Antibody mutations against the endopeptidase CwlK

The target is peptidoglycan L-alanyl-D-glutamate endopeptidase CwlK: MPQFGTTSQSRLSTCHHDLQVIMEEAVKYCNVDFGIAEGHRSLKLQQQYYREGKSKINGVSQKGKHNLIPSMAADIYLWINNKASWNAETLTYVAGFIEATARQLYRNGVIKHLIRWGGNWDKDGEILSDQTFDDRPHFELYLP

The starting antibody Fv, with heavy and light chains each numbered sequentially: VH: QITLKESGPTLVKPTQTLTLTCTVSGFSLRYFPVHWIRQPPGKALEWLGVIRLFGGTAYNAAFMSRLTITKDNSKNQVVLTMNNMDPVDTATYYCARTTPDSEFFAYWGQGTLVTVSS VL: DIQMTQSPSSLSASVGDRVTITCKASQDIDGILAWYQQKPGKAPKLLIYDATNLETGVPDRFSGSGYGTDFTFTISSLQPEDIATYFCQQKDFAKYTFGQGTKLEIK

All structures and binding effects here are model predictions, so experiments might show something different.

1. Problem: Heavy Phe54 lies against target Glu24, Glu25 and Lys28, and light Phe93 against target Gln9, Ser10 and Ser13. Does heavy Phe54Ala + light Phe93Gly hurt binding? Solution: No, it is predicted to help, and both mutations are kept. Heavy Ala54 meets target Gln3, while light Gly93 only grazes the two serines. Heavy Tyr31 gains contact with target Glu25, and heavy Glu103 loses its hydrogen bond to target Gln20. One or both rings may have crowded the interface.

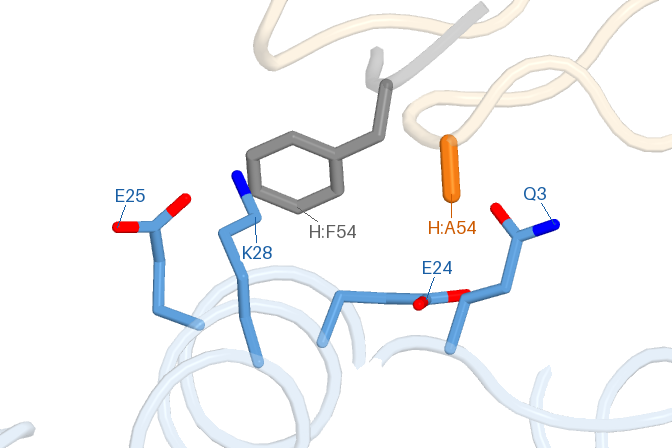
Heavy Phe54Ala, with the old side chain gray, the new one orange, and target Gln3, Glu24, Glu25 and Lys28 blue. Here and below, any dashes link polar atoms that lie close in one sampled model; the text counts only contacts that most of the models share.

2. Problem: Heavy Pro100 hydrogen-bonds through its backbone to target His16 and His17 and rests against the latter. What does heavy Pro100Leu do to the interaction? Solution: It is predicted to loosen it greatly and is dropped. The antibody cannot be placed reliably on the target, so the new contacts are unknown. Leucine may be too large for this spot.

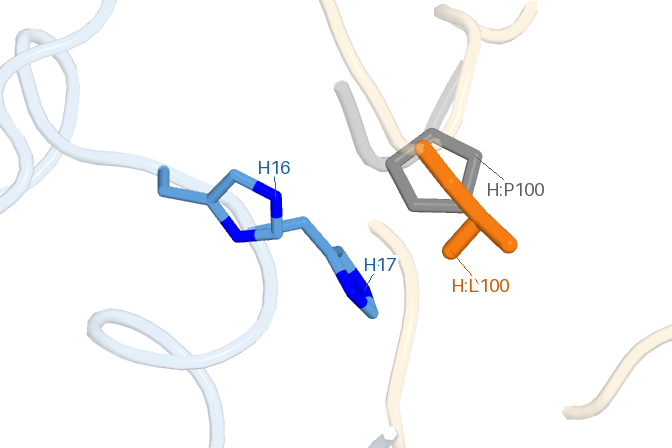
Heavy Pro100Leu beside target His16 and His17.

3. Problem: Heavy Arg52 touches and hydrogen-bonds to target Gln9. Is the heavy Arg52Phe design a better binder than the best design so far? Solution: Yes, it is predicted to be far better and is carried forward. The ring lies against target Gln9 and Ser13, and the backbones of light Gly93 and Ala94 gain hydrogen bonds to that serine. A flat, nonpolar side chain probably seats this region better than flexible, charged arginine.

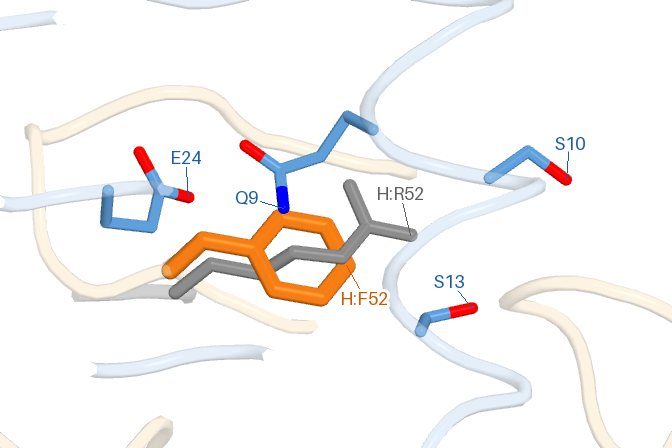
Heavy Arg52Phe with target Gln9, Ser10, Ser13 and Glu24.

4. Problem: Light Ala94 touches target Ser10, and its backbone hydrogen-bonds to target Ser13. Does light Ala94Pro hurt binding? Solution: No, predicted binding is essentially unchanged, and alanine stays. Proline still touches target Ser10, but hydrogen bonds from light positions 91, 93 and 94 to target Ser13 disappear. These bonds may add little, or a new contact between heavy Ala54 and target Gln3 may compensate.

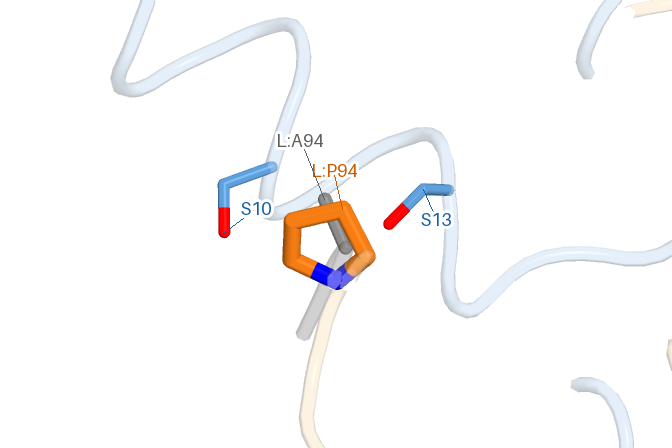
Light Ala94Pro beside target Ser10 and Ser13.

5. Problem: Heavy Pro100 still sits on target His17, with backbone bonds to it and to target His16. What does heavy Pro100Val do to the interaction? Solution: Nothing notable; the modelled interaction holds, and proline stays. Valine keeps the packing and the bond to target His16, losing the one to His17. Since leucine fares so much worse, compactness seems to matter more than the proline ring itself.

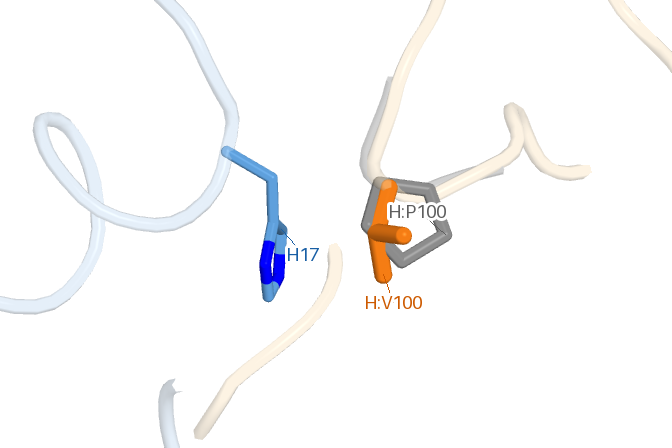
Heavy Pro100Val beside target His17.

6. Problem: Light Asp30 rests against Ser42 in a target loop. Does light Asp30Ile make a better binder than the best design so far? Solution: No, it is predicted to be far poorer and is dropped. Isoleucine only brushes target His40 and Ile69. Light Tyr67 leaves target Leu43, heavy Phe52 leaves target Ser13, and heavy Pro100 loses its bond to target His16. A branched hydrocarbon at this polar spot may shift the whole antibody.

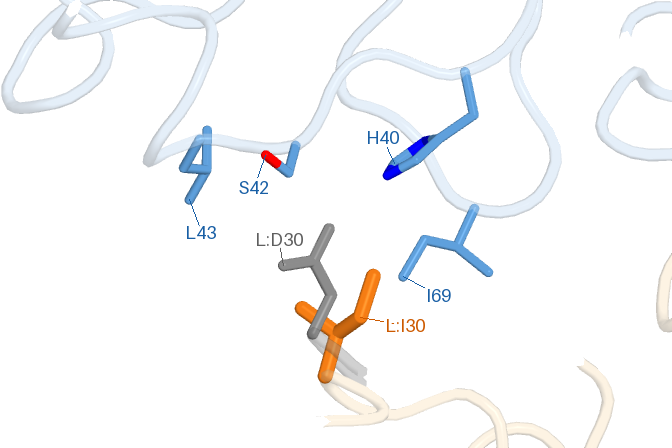
Light Asp30Ile with target His40, Ser42, Leu43 and Ile69.

7. Problem: Heavy Thr98 has no consistent contact with the target, and light Gly31 just grazes target Ile69. Does heavy Thr98Asp + light Gly31Leu hurt binding? Solution: Yes, it hurts predicted binding, and neither mutation is kept. Heavy Asp98 also lacks a lasting contact. Light Leu31 presses on target Ile69, but light Asp30 and Tyr67 part from target Ser42 and Leu43, respectively. Leucine may displace its neighbours, though the added charge could also contribute.

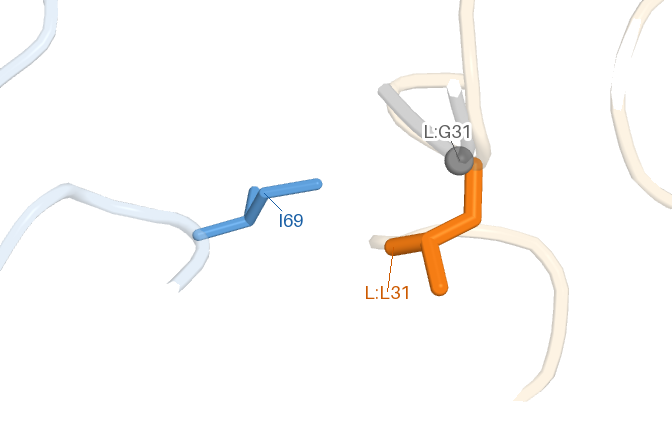
Light Gly31Leu beside target Ile69.

8. Problem: Heavy Ala54 skims target Gln3 and Glu24, and heavy Asp101 hydrogen-bonds to target His16. What does heavy Ala54His + heavy Asp101Asn do to the interaction? Solution: It loosens the modelled interaction, so both are dropped. Heavy His54 contacts target Glu24 and Lys28 and hydrogen-bonds to target Glu25. Heavy Asn101 only brushes target His16 and Pro70, and light Tyr67 leaves target Leu43. Losing the aspartate's bond may outweigh the gains, or bulk at heavy 54 may itself be unfavorable.

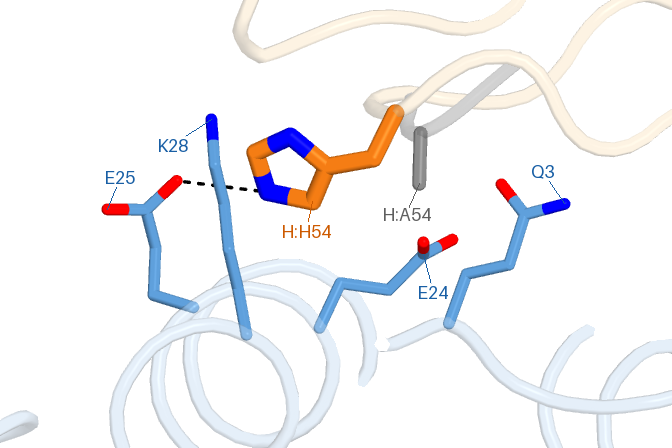
Heavy Ala54His with target Gln3, Glu24, Glu25 and Lys28.

9. Problem: Heavy Phe52 lies against target Gln9 and Ser13. Is the heavy Phe52His design a better binder than the best design so far? Solution: No, it is computed to be much poorer, and phenylalanine stays. Histidine touches target Gln9 but not Ser13, which also loses its bond to light Ala94, while heavy Ala54 meets target Gln3. A smaller, more polar ring apparently cannot replace phenylalanine.

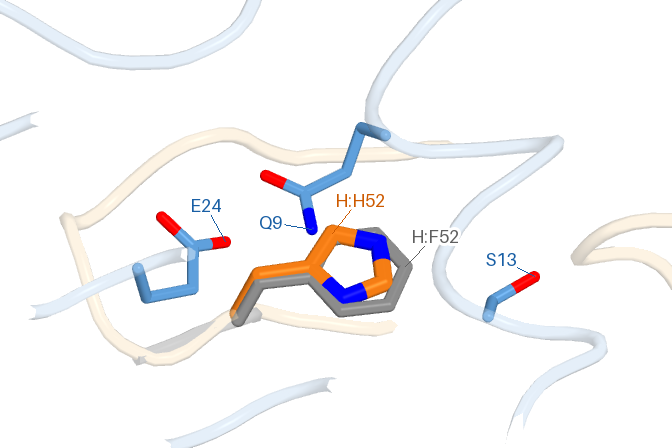
Heavy Phe52His with target Gln9, Ser13 and Glu24.

10. Problem: Heavy Leu53 contacts Val21 and Glu24 on a target helix, and light Ile32 contacts Ile69 on a target loop. Does heavy Leu53Met + light Ile32Trp hurt binding? Solution: No, it is predicted to help, and both are carried forward. Methionine keeps leucine's contacts and adds target Gln20. Tryptophan spreads across target Thr14, His40, Ile69 and Pro70 and hydrogen-bonds to the histidine. Heavy Glu103 regains its bond to target Gln20, while light Ala94 loses its bond to target Ser13. Broader packing probably explains the gain, but neither mutation is tested alone.

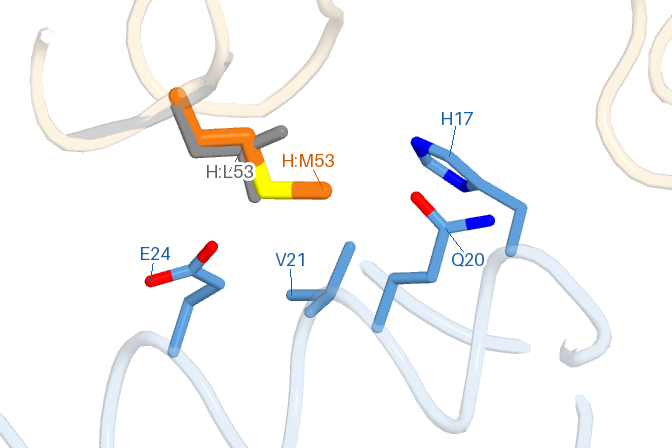
Heavy Leu53Met with target His17, Gln20, Val21 and Glu24.

11. Problem: Heavy Asp101 hydrogen-bonds to target His16, and light Asp30 now touches target His40 and Ser42. What does heavy Asp101Gly + light Asp30Leu do to the interaction? Solution: It is predicted to loosen it severely, and both aspartates stay. No dependable bound arrangement emerges, so contacts cannot explain the result. Designs 6 and 8 suggest that either replacement could be costly.

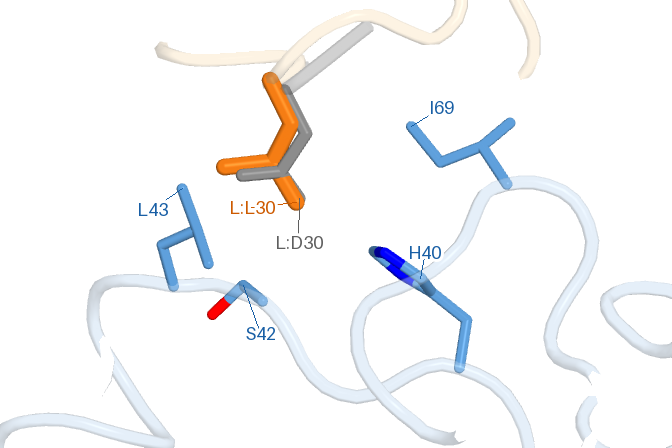
Light Asp30Leu, laid onto the earlier design's pose, with target His40, Ser42, Leu43 and Ile69.

12. Problem: Heavy Phe32 rests on target His17, and the backbone of light Gly93 hydrogen-bonds to target Ser13. Does heavy Phe32Leu + light Gly93Glu make a better binder than the best design so far? Solution: No, it is expected to be far poorer and is set aside. Its position on the target is too uncertain to assign contacts. Lost aromatic packing, or a charged side chain crowding the target helix, could be responsible.

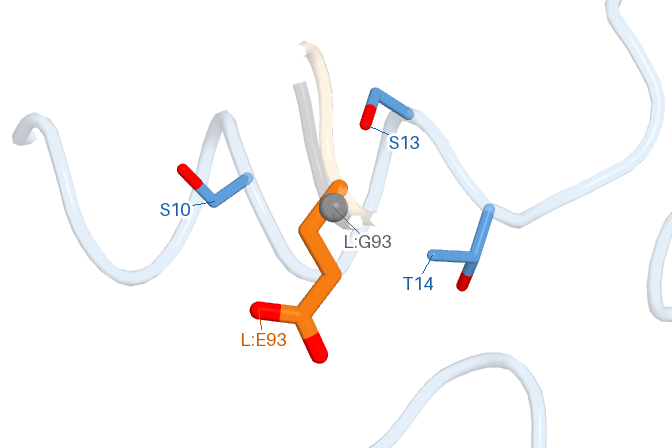
Light Gly93Glu with target Ser10, Ser13 and Thr14.

13. Problem: Heavy Glu103 hydrogen-bonds to target Gln20, and light Gly31 skims target Ile69. Does heavy Glu103Asn + light Gly31Leu hurt binding? Solution: Yes, predicted binding suffers, and neither is kept. The shorter asparagine bonds to the backbone of target Ser13 instead, and light Ala94 also bonds to that serine. Light Leu31 and Asp30 meet target Ile69, but the contacts with target Ser42 and Leu43 vanish, as in design 7. That repetition points to the leucine without isolating it.

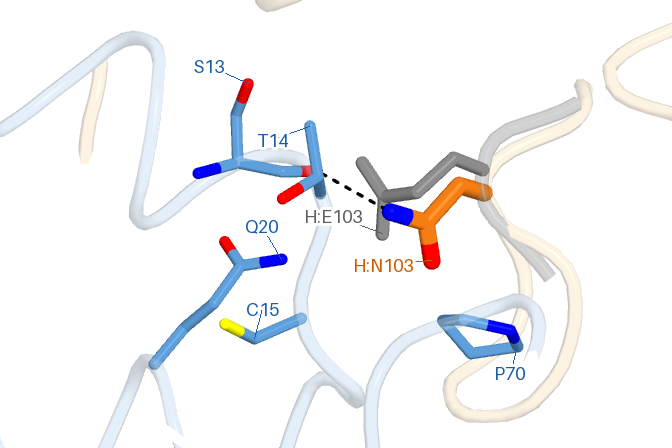
Heavy Glu103Asn with target Ser13, Thr14, Cys15, Gln20 and Pro70.

14. Problem: Heavy Pro33 only just reaches target Gln20. What does heavy Pro33Leu do to the interaction? Solution: Nothing notable; the predicted interaction holds, and proline stays. Leucine's contact is just as marginal, which probably explains the tolerance. Light Ala94 leaves target Ser10 and moves its backbone bond to target Ser13.

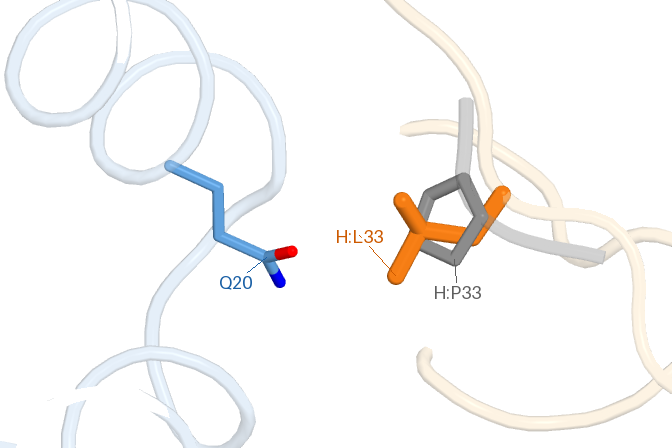
Heavy Pro33Leu beside target Gln20.

The best overall is design 10, predicted to bind far better than the start, with a confidently modelled interface. It carries heavy Arg52Phe + heavy Leu53Met + heavy Phe54Ala + light Ile32Trp + light Phe93Gly.

Its sequence: VH: QITLKESGPTLVKPTQTLTLTCTVSGFSLRYFPVHWIRQPPGKALEWLGVIFMAGGTAYNAAFMSRLTITKDNSKNQVVLTMNNMDPVDTATYYCARTTPDSEFFAYWGQGTLVTVSS VL: DIQMTQSPSSLSASVGDRVTITCKASQDIDGWLAWYQQKPGKAPKLLIYDATNLETGVPDRFSGSGYGTDFTFTISSLQPEDIATYFCQQKDGAKYTFGQGTKLEIK

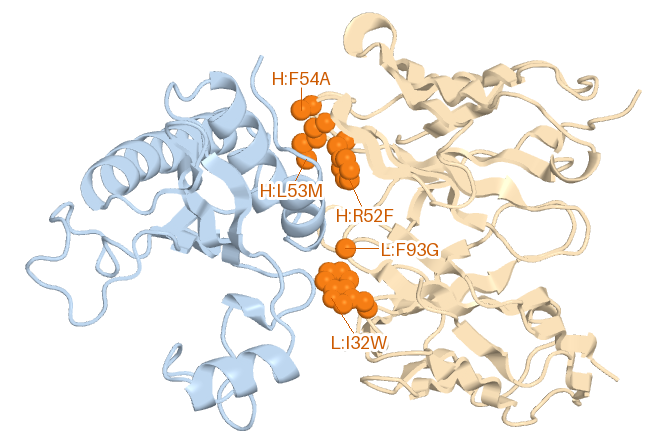
The whole final complex, with the target pale blue, the antibody pale orange and the side chains that differ from the start as orange spheres.

Against this target, the predictions favor a nonpolar aromatic ring at heavy 52, over target Gln9 and Ser13; phenylalanine far outdoes arginine and histidine. They also favor two pairs whose members are not separated: small residues at heavy 54 and light 93, and methionine at heavy 53 with tryptophan at light 32. The latter pair covers the target helix around Val21 and the target loops around His40 and Ile69.

Around target His16 and His17, the favored design keeps aromatic heavy Tyr31 and Phe32, hydrogen-bonding heavy Asp101 and a compact residue at heavy 100, where valine matches proline. Heavy Glu103 bonds to target Gln20, and heavy Arg30, never varied, forms a salt bridge with target Glu25.

The predictions argue most clearly against leucine at heavy 100, histidine at heavy 52 and a branched hydrophobic replacement for light Asp30. On evidence from paired mutations only, they also discourage bulk at light 31 and 93 and the loss of heavy Asp101.